# Reading a Nanobody Interface, One Substitution at a Time

The target is a carrier domain-containing protein from unclassified Acidobacteriota, and the sequence shown may be only one domain of it. Carrier domains are small helical proteins that hold reaction intermediates on a flexible arm while partner enzymes work on them.

Target sequence: MSSIEIEERVIAAIKKNGRLDSVPVGLDTTFDELKLESLAIICTVFDLEDTFNITIPDDAARNMRCVRDVVDGVAFLIASTPGLSVEGRN

The binder is a nanobody, a single antibody domain that usually reaches its target through three loops, CDR1, CDR2 and CDR3.

Starting nanobody: DVQLVESGGGLVQPGGSLRLSCAASESISYIKRLAWYRQGPGEQRELVAVIARDGSPFYADSVKGRFTISRDNAKNMVYLLMSNLRPEDTAVYYCNRYGSEPWGQGTQVTVSS

Co-folded model of the target and the binder:
Amino acid sequence: MSSIEIEERVIAAIKKNGRLDSVPVGLDTTFDELKLESLAIICTVFDLEDTFNITIPDDAARNMRCVRDVVDGVAFLIASTPGLSVEGRN
Amino acid sequence: DVQLVESGGGLVQPGGSLRLSCAASESISYIKRLAWYRQGPGEQRELVAVIARDGSPFYADSVKGRFTISRDNAKNMVYLLMSNLRPEDTAVYYCNRYGSEPWGQGTQVTVSS
């Protein structure tokens, strides 16, 4: 999956969980700038885990501060995951 | 298929407390994330709290510090302890696996003086 496709899906998940339909969101936009509450951030992580069939470690999720952190983390996990280590859905 | 049945709702005065219960028909120990949602009159359903398999809780800002989600895997139960209730907490509360359908009947919480 291309980095552009990852970025698009990450931004869509952030906008969905933050209810930010009309707000511009780019890679260096911080969660503080978007006024995202912690639940919105964590649910974005949960949705991305399901979308990409990856597991995002809790410490990595807690350290994410901007859109780029999420995109980079997802891209790293996709590249590092052979497709056989994905946890099942709830 | 896990069936989840909510209970414990009722009428309570502002500042009061309630504990909601969610009983599962099968083991919940393998379920990654369980959640409480609520839907107020004329509103869309909104997420209130999520609890992960390891017991880590996450809350909407509107309830943080007042609500406590917990899970008891041995009893196949999820709980929502609500304290310092306010009129805006009035809603039907639903328990479900995070991100899943279908929805149960819910349990009504009404906070009114």
């Amino acid at each position: 999956m291309s980095s552009i496709e990852i970025e698009e899906r990450v931004i869509a998940a952030i906008k969905k969980n933050g209810r930010l339909d009309s707000v511009p969101v780019g890679l260096d936009t911080t969660f503080d700038e978007l006024k995202l509450e912690s639940l919105a951030i964590i649910c974005t992580v949960f949705d991305l885990e399901d979308t990409f069939n990856i597991t995002i470690p809790d410490d990595a999720a807690r350290n994410m501060r901007c859109v780029r952190d999420v995109v980079d983390g997802v891209a790293f996990l996709i590249a590092s995951t052979p497709g056989l280590s994905v946890e099942g859905r709830n | 298929d896990v069936q989840l049945v909510e209970s414990g709702g009722g009428l309570v005065q502002p500042g009061g407390s309630l504990r909601l219960s969610c009983a599962a028909s099968e083991s919940i120990s393998y379920i990654k994330r369980l959640a409480w949602y609520r839907q107020g009159p004329g509103e869309q359903r909104e997420l209130v709290a999520v609890i992960a398999r390891d017991g880590s809780p996450f809350y909407a800002d509107s309830v943080k510090g007042r609500f406590t989600i917990s899970r008891d895997n041995a009893k196949n139960m999820v709980y929502l302890l609500m304290s310092n209730l306010r009129p805006e907490d009035t809603a039907v509360y639903y328990c479900n696996r995070y991100g899943s359908e279908p929805w149960g009947q819910g349990t009504q919480v009404t906070v009114s003086s």

Both chains are numbered sequentially from their first residue, so the nanobody numbers do not follow an antibody scheme. Structures and outcomes alike are computed, not measured: each verdict on binding derives from how an interface scores in a predicted structure.

The site lies mostly on helices. Its greasy part is made by the target's Leu39, Ile42, Cys43 and Phe46. Around it sit acidic residues, Asp47, Glu49, Asp50 and Asp58, with Glu37 on a nearby loop. The site therefore offers both a surface to pack against and negative charge to answer.

In the starting model, the binder's Arg33 (CDR1) packs on Phe46 and forms a salt bridge with Glu49. Val50 and Phe58 (CDR2) also pack on Phe46, and Tyr98 (CDR3) lies against Cys43 and Phe46. From the framework, Leu47 packs on Leu39 and Lys64 hydrogen-bonds to Ser38. Each variant below is built on the current lead, meaning the best design so far.

## 1. p.Tyr98Glu

This substitution replaces an aromatic residue in CDR3 with an acidic one. Predicted binding is far weaker, and the starting design remains the current lead.

In the lead, Tyr98 packs on the target's Cys43 and Phe46, and its side chain hydrogen-bonds to the backbone of Cys43 and to Asp47. The model of the variant gives no reliable placement for Glu98, so its new contacts cannot be read. A likely reason for the loss is charge: glutamate brings a negative group to a spot beside the target's Asp47, and gives up the aromatic ring as well.

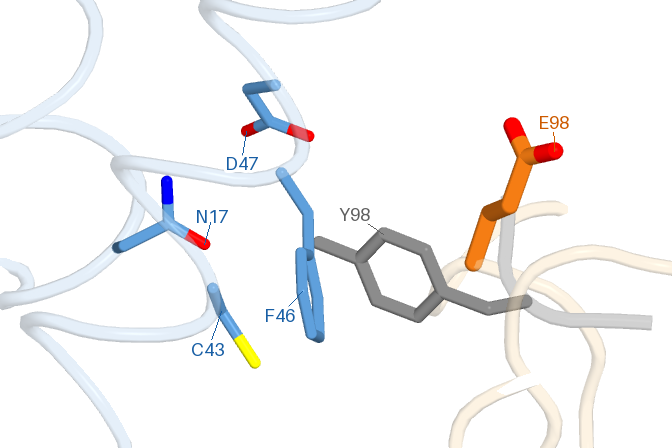
Close-up of p.Tyr98Glu, with the old side chain in gray, the new one in orange and the target's Asn17, Cys43, Phe46 and Asp47 in blue. Here and below, any dashes link polar atoms that lie close in one sampled model; the text counts only contacts that most of the models share.

## 2. p.Phe58Tyr

Here one aromatic residue in CDR2 replaces another, the difference being a single hydroxyl group. The variant comes out ahead in the prediction and becomes the current lead, so Tyr58 is carried forward.

Phe58 packs on the target's Ile42 and Phe46, and Tyr58 does the same. The ring keeps its role, but the listed contacts do not show where the improvement comes from. The safe reading is that this greasy patch accepts a tyrosine ring as readily as a phenylalanine ring.

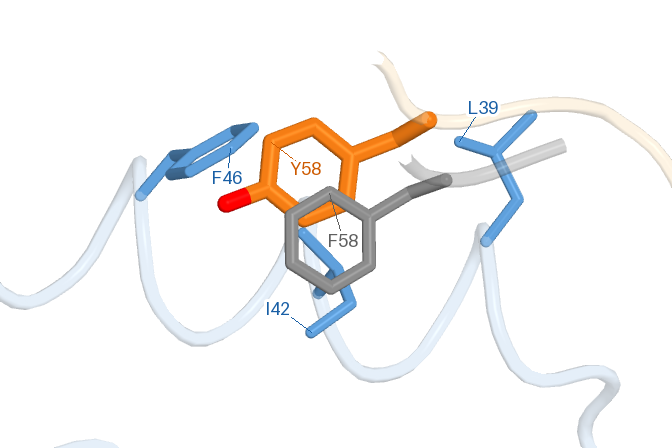
Close-up of p.Phe58Tyr, with the target's Leu39, Ile42 and Phe46.

## 3. p.Arg33Gln/p.Val50Phe/p.Tyr59Gly

Three substitutions arrive together: one in CDR1 removes a positive charge, and two in CDR2 enlarge one side chain and delete another. The variant falls far behind in the prediction, and the current lead stays.

In the lead, Arg33 packs on the target's Phe46 and forms salt bridges with Glu49 and Asp50. Val50 packs on Phe46 too, while Tyr59 only grazes Leu39. None of the three new residues is placed dependably in the model. Losing the charge of Arg33 in front of two acids is a plausible contributor, but the three effects cannot be separated here.

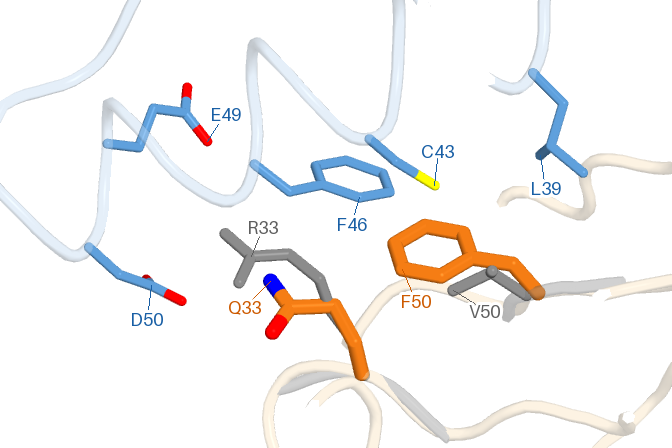
Close-up of p.Arg33Gln and p.Val50Phe, with the variant laid onto the earlier design's pose and the target's Leu39, Cys43, Phe46, Glu49 and Asp50 drawn.

## 4. p.Tyr58Ile

This substitution returns to position 58 in CDR2 and swaps the aromatic ring for a branched aliphatic side chain. Predicted binding drops sharply, and Tyr58 stays in the current lead.

The contact list alone would not warn of this. Ile58 still packs on the target's Ile42 and Phe46, and even adds Leu39. Elsewhere, the binder's Lys64 loses its hydrogen bond to Ser38. Greasiness by itself seems not to be enough; one inference is that this spot favors a flat aromatic ring, which both Phe58 and Tyr58 supply and isoleucine does not.

## 5. p.Tyr58Phe/p.Tyr59Arg/p.Tyr98Leu

Three tyrosines change at once, two in CDR2 and one in CDR3. This variant is predicted to bind less well than the current lead, which is kept.

Phe58 holds the packing of Tyr58 on the target's Ile42 and Phe46, and Arg59 touches Leu39 as lightly as Tyr59 did. The clearest change is in CDR3: Leu98 still packs on Cys43 and Phe46, but the hydrogen bonds of Tyr98 to the Cys43 backbone and to Asp47 are gone, along with its packing on Asp47. The binder's Val50 also loses its contact with Phe46. The missing polar contacts at 98 may matter, though this combination cannot prove it.

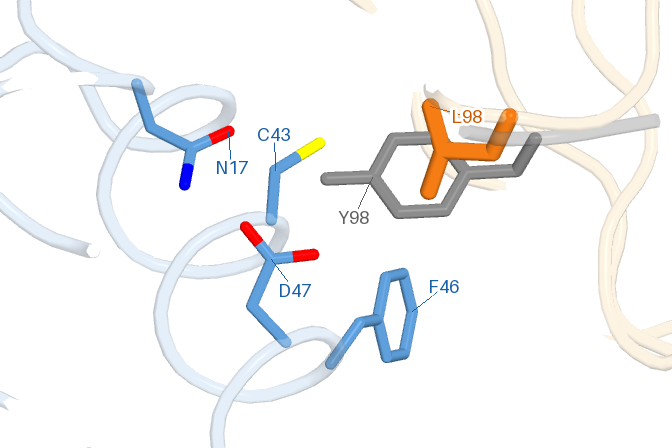
Close-up of p.Tyr98Leu, with the target's Asn17, Cys43, Phe46 and Asp47.

## 6. p.Ala52Leu/p.Ser56Arg/p.Pro57Thr

All three substitutions fall in CDR2, at positions with no steady contact in the current lead. Together they give stronger predicted binding, and the variant becomes the new lead, carrying Leu52, Arg56 and Thr57 forward.

Leu52 now packs on the target's Phe46. Arg56 packs on Asp58 and forms a salt bridge with it. Thr57, like the proline before it, makes no steady contact. Two idle positions have thus gained partners of matching character, greasy with greasy and positive with negative. That is a reasonable explanation for the gain, but the variant does not show how much each substitution contributes.

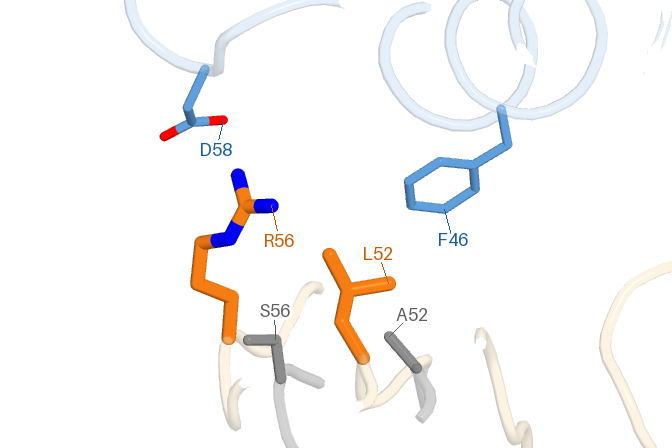
Close-up of p.Ser56Arg and p.Ala52Leu, with the target's Phe46 and Asp58.

## 7. p.Arg56Gly/p.Thr57Pro/p.Tyr98Phe

Two CDR2 substitutions, one of which restores the original Pro57, are joined by the loss of a hydroxyl in CDR3. The result is far weaker predicted binding, and the current lead is unchanged.

Gly56 has no side chain to reach the target, so the packing and salt bridge of Arg56 with Asp58 vanish. Phe98 still packs on Cys43 and Phe46 but loses both hydrogen bonds of Tyr98 and its contact with Asp47. The binder's Tyr58 also stops packing on Phe46. Charge is lost at one end and polar contact at the other, and this variant cannot say which costs more.

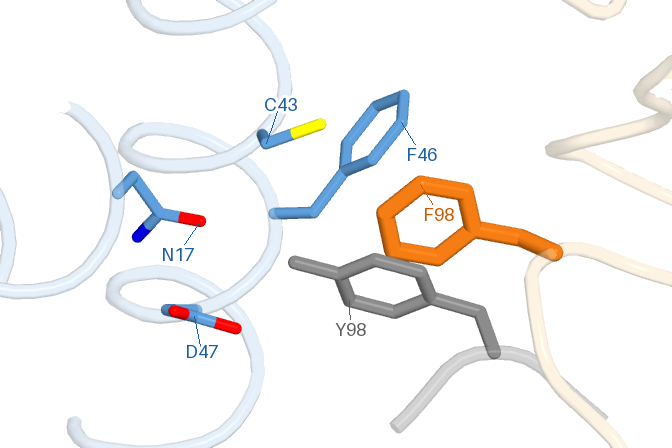
Close-up of p.Tyr98Phe, with the target's Asn17, Cys43, Phe46 and Asp47.

## 8. p.Leu52Ala/p.Tyr58Phe/p.Tyr98Phe

This variant restores the original residues at positions 52 and 58 in CDR2 and again places phenylalanine at 98 in CDR3. It lands far behind the current lead in the prediction, and the lead stands.

Ala52 is too small to keep the packing of Leu52 on the target's Phe46. Phe58 still packs on Ile42 and Phe46 but drops the hydrogen bond that Tyr58 makes to Asp58 in this lead. Phe98 keeps its greasy contacts and loses its polar ones. In the framework, Asp61 and Lys64 lose their contacts with Glu37 and Ser38, while Leu47 gains packing on Cys43. With so much shifting, no single substitution can be blamed.

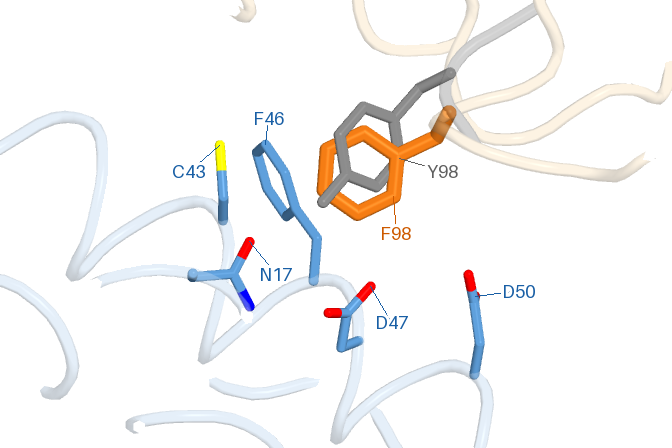
Close-up of p.Tyr98Phe, with the target's Asn17, Cys43, Phe46, Asp47 and Asp50.

## 9. p.Arg33Thr

A long, positively charged CDR1 residue gives way to a short, neutral one. Predicted binding is much weaker, so Arg33 remains in the current lead.

Arg33 does several jobs in this lead: it packs on the target's Phe46, hydrogen-bonds to that residue's backbone, and forms salt bridges with Glu49 and Asp50. Thr33 makes only a faint contact with Phe46. The neighboring Lys32 picks up a salt bridge with Glu49, and Val50 shifts its packing from Phe46 to Leu39. Charge supplied from next door evidently does not make up for the loss; threonine is probably too short, and lacks the charge, to replace arginine.

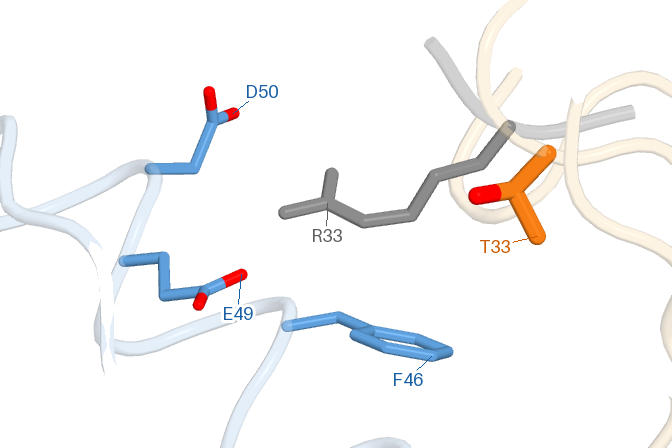
Close-up of p.Arg33Thr, with the target's Phe46, Glu49 and Asp50.

## 10. p.Tyr58His/p.Tyr59Ala/p.Tyr98Ser

Three tyrosines are replaced again, this time by histidine and alanine in CDR2 and serine in CDR3. The prediction puts this variant far behind, and the current lead is retained.

Before the change, Tyr58 and Tyr98 anchor the binder on the greasy patch and reach Asp58 and Asp47, while Tyr59 merely brushes Leu39. Afterwards the model is too uncertain to assign contacts to any of the three. Removing so much aromatic surface could well loosen the interface, but the share of each position stays unknown.

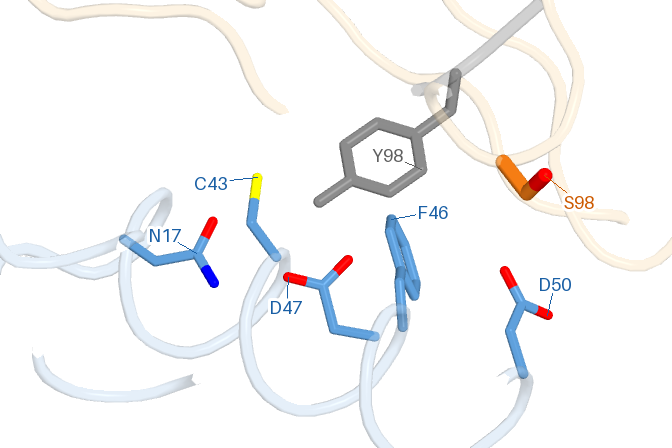
Close-up of p.Tyr98Ser, with the target's Asn17, Cys43, Phe46, Asp47 and Asp50.

## 11. p.Tyr98Phe

Now the CDR3 substitution seen twice in combinations stands alone, removing one hydroxyl and nothing else. Even so, the variant is predicted to bind far less well, and Tyr98 stays.

Phe98 keeps its packing on the target's Cys43 and Phe46. What disappears is the hydrogen bond to the Cys43 backbone, the one to Asp47, and the packing on Asp47. The ring is still in place, so the likely reason is the lost polar group. This single substitution also suggests that Phe98 could account for much of the damage in the two earlier combinations that contained it.

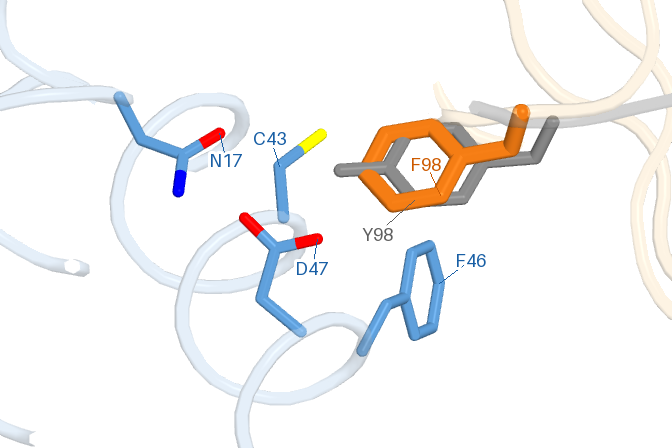
Close-up of p.Tyr98Phe, with the target's Asn17, Cys43, Phe46 and Asp47.

## 12. p.Arg56Tyr

In CDR2, a positively charged side chain is exchanged for a neutral aromatic one. The variant trails the current lead by a wide margin in the prediction, and Arg56 is kept.

Arg56 packs on the target's Asp58 and forms a salt bridge with it. Tyr56 abandons that partner and packs on the target's Arg62 instead. A tyrosine can make useful contacts in many interfaces, but it carries no positive charge to pair with Asp58, which is the probable cost here.

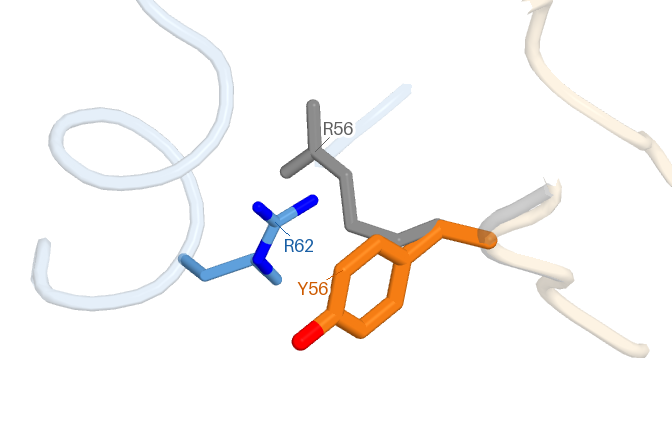
Close-up of p.Arg56Tyr, with the old binder laid onto the new pose and the target's Arg62 drawn.

## 13. p.Thr57Pro/p.Tyr58Phe/p.Ser100Ala

Two CDR2 positions return to their original residues, and a small CDR3 side chain loses its hydroxyl. Predicted binding is essentially unchanged, and the current lead is kept.

Positions 57 and 100 make no steady contact before or after. Phe58 keeps the packing on the target's Ile42 and Phe46 and loses only the hydrogen bond to Asp58. The aromatic ring therefore appears to matter more at 58 than the hydroxyl does, although small opposing effects among the three substitutions could be hidden.

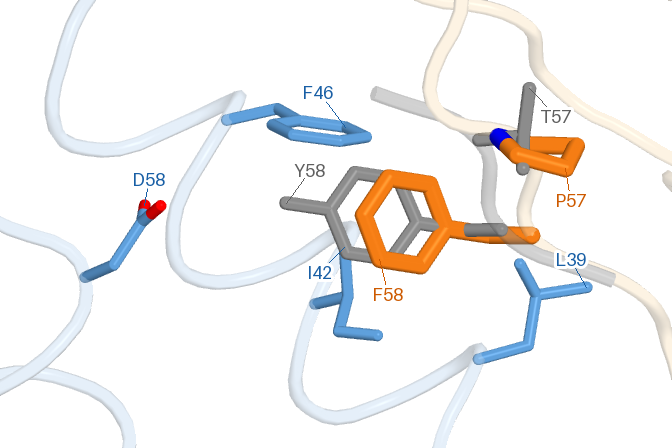
Close-up of p.Tyr58Phe and p.Thr57Pro, with the target's Leu39, Ile42, Phe46 and Asp58.

## 14. p.Tyr98Val

A small aliphatic side chain takes the place of the CDR3 tyrosine. Predicted binding is far weaker, and the current lead does not change.

Val98 only skims the target's Phe46. The packing on Cys43 and Asp47 is gone, and so are both hydrogen bonds. The backbone hydrogen bond from the binder's Asp61 to Glu37 is lost too. Valine is both smaller than tyrosine and unable to offer a polar group, so it probably fails on two counts.

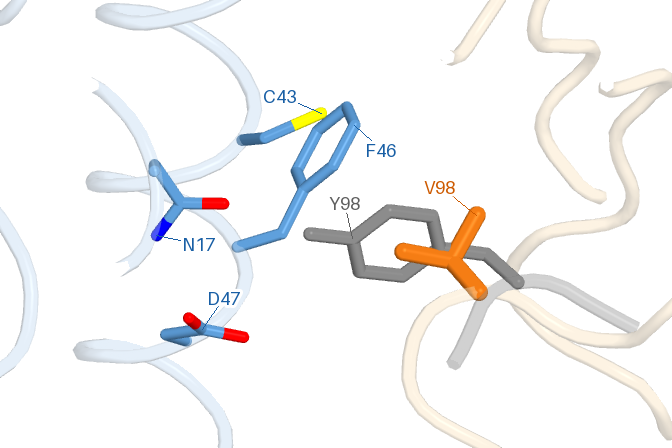
Close-up of p.Tyr98Val, with the target's Asn17, Cys43, Phe46 and Asp47.

## 15. p.Val50Phe/p.Leu52Arg/p.Tyr98Leu

CDR2 receives a larger ring at 50 and a charge at 52, while CDR3 receives leucine at 98. In the prediction this variant comes out far behind, leaving the current lead in place.

Val50 and Leu52 both pack on the target's Phe46 in the lead, and Tyr98 adds its packing and hydrogen bonds nearby. The variant's model leaves all three new residues without a trustworthy position. Putting a charged arginine where leucine met a greasy surface is a poor match in principle, but the blame cannot be divided.

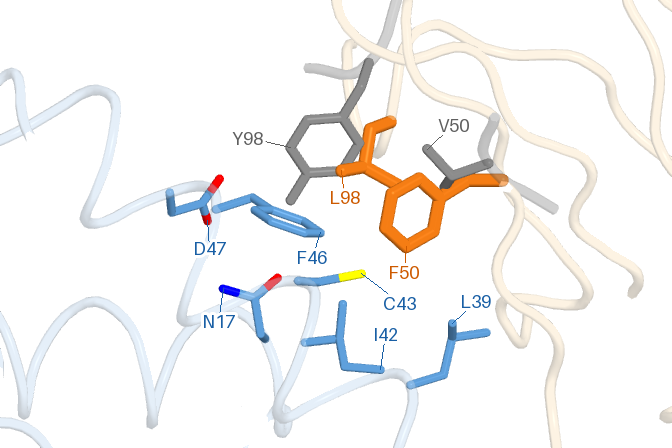
Close-up of p.Tyr98Leu and p.Val50Phe, with the target's Asn17, Leu39, Ile42, Cys43, Phe46 and Asp47.

## 16. p.Arg33Tyr/p.Leu52Phe/p.Tyr59Asn

This combination puts an aromatic residue at 33 in CDR1, another at 52 in CDR2, and a small polar one at 59. Predicted binding falls a long way, and the current lead holds.

Arg33 loses its positive charge opposite the target's Glu49 and Asp50, which is the most readily understood cost. Leu52 had packed on Phe46, and Tyr59 had contributed little. Since the model does not fix where the new side chains go, whether Phe52 could work on its own remains open.

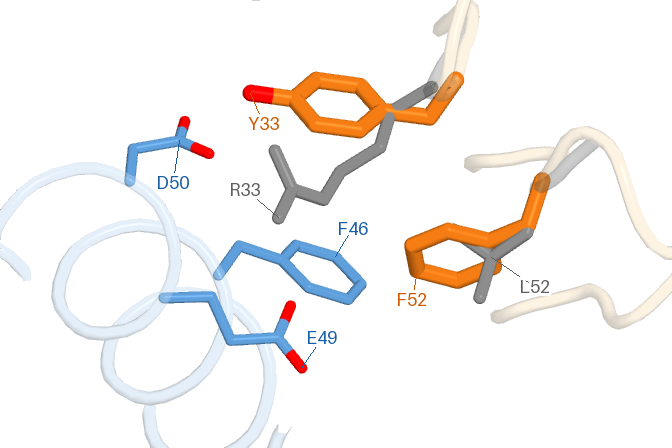
Close-up of p.Arg33Tyr and p.Leu52Phe, with the variant laid onto the earlier design's pose and the target's Phe46, Glu49 and Asp50 drawn.

## 17. p.Arg33His

Histidine, a shorter residue that is often uncharged near neutral pH, replaces the CDR1 arginine. The variant is far behind in the prediction, and Arg33 is retained.

His33 still packs on the target's Phe46. It does not keep the hydrogen bond to the Phe46 backbone or the salt bridges with Glu49 and Asp50. Packing alone therefore seems insufficient at this position; a long side chain with a dependable positive charge is the likelier requirement.

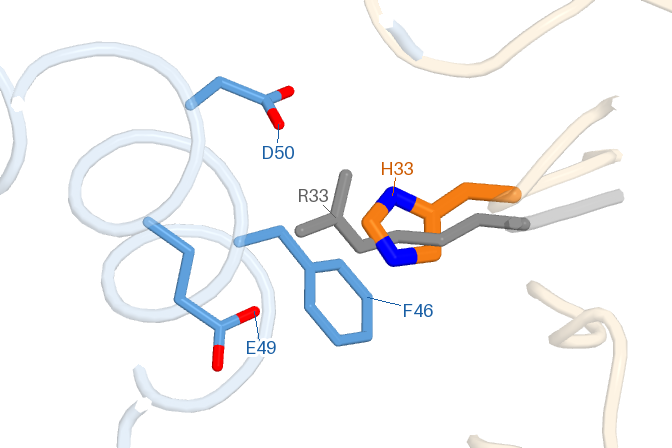
Close-up of p.Arg33His, with the target's Phe46, Glu49 and Asp50.

## 18. p.Tyr30Gly/p.Gly99Asn/p.Ser100Ala

One CDR1 residue and two CDR3 residues change, all at positions without steady contacts. The prediction shows no real difference, and the current lead is kept.

Gly30 and Ala100 remain out of contact, as their predecessors were. Asn99 does gain a hydrogen bond to the target's Asp47, yet the variant does not pull ahead. A new contact on paper is not automatically a gain, perhaps because Tyr98 already serves Asp47.

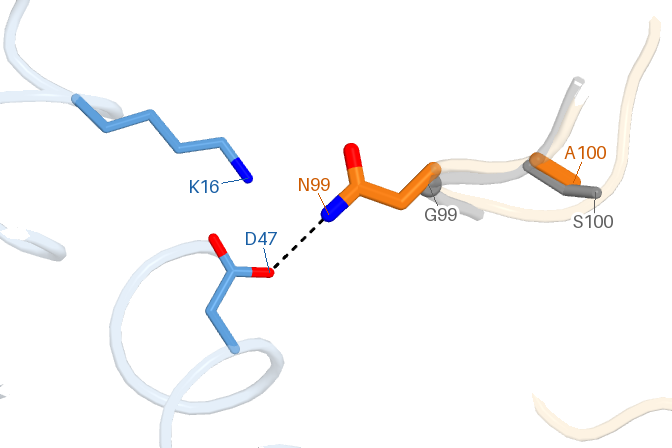
Close-up of p.Gly99Asn and p.Ser100Ala, with the target's Lys16 and Asp47.

## 19. p.Tyr59Met

In CDR2, a flexible, greasy side chain replaces an aromatic one. Predicted binding is level with that of the current lead, which is not replaced.

Tyr59 makes only marginal contact with the target's Leu39, and Met59 does the same. With little at stake before or after, a neutral result is what one would expect at the edge of an interface.

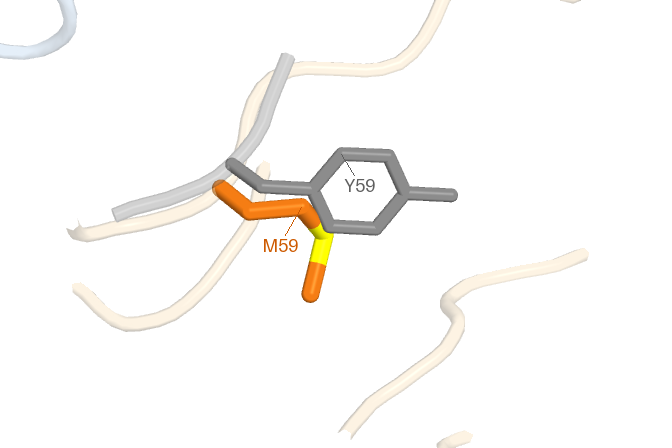
Close-up of p.Tyr59Met, with no target residue close enough to be drawn.

## The overall best design

The best design is the lead established by p.Ala52Leu/p.Ser56Arg/p.Pro57Thr, which also carries the earlier p.Phe58Tyr. Its predicted binding is far stronger than that of the starting nanobody, though confidence in the modelled interface is only moderate.

Final nanobody: DVQLVESGGGLVQPGGSLRLSCAASESISYIKRLAWYRQGPGEQRELVAVILRDGRTYYADSVKGRFTISRDNAKNMVYLLMSNLRPEDTAVYYCNRYGSEPWGQGTQVTVSS

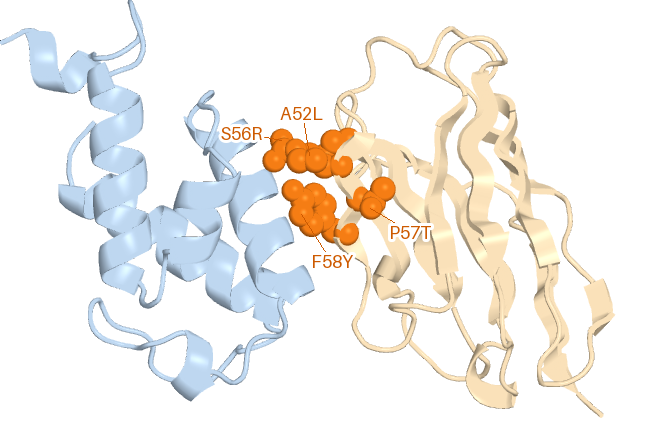
The whole final complex, with the target in pale blue, the binder in pale orange and the side chains that differ from the start as orange spheres.

## What this target wants from a binder

The predictions favor a binder that covers the greasy patch around the target's Phe46 and answers the acids around it with positive or polar groups.

Position 33 favors arginine. Threonine and histidine each fail alone in the prediction, and glutamine and tyrosine fail in combinations. Position 56 also favors arginine, facing Asp58; tyrosine alone is much worse.

Position 98 favors tyrosine, which joins an aromatic ring to a polar group. Phenylalanine, valine and glutamate each fall far behind alone, while leucine and serine were tried only in losing combinations. Position 58 favors an aromatic ring, tyrosine or phenylalanine, over isoleucine. The value of its hydroxyl is less certain.

Leucine at 52 and valine at 50 both pack on Phe46 and are sensible to keep, but neither was tested by a change on its own. Positions 30, 57, 59, 99 and 100 look more tolerant, each having accepted at least one change without a clear predicted loss.

What the predictions advise against is removing positive charge opposite the acids, placing negative charge beside Asp47, or trading the tyrosine at 98 for a purely greasy side chain. They also caution against counting contacts: isoleucine at 58 gains one and loses badly, and asparagine at 99 gains one and changes nothing.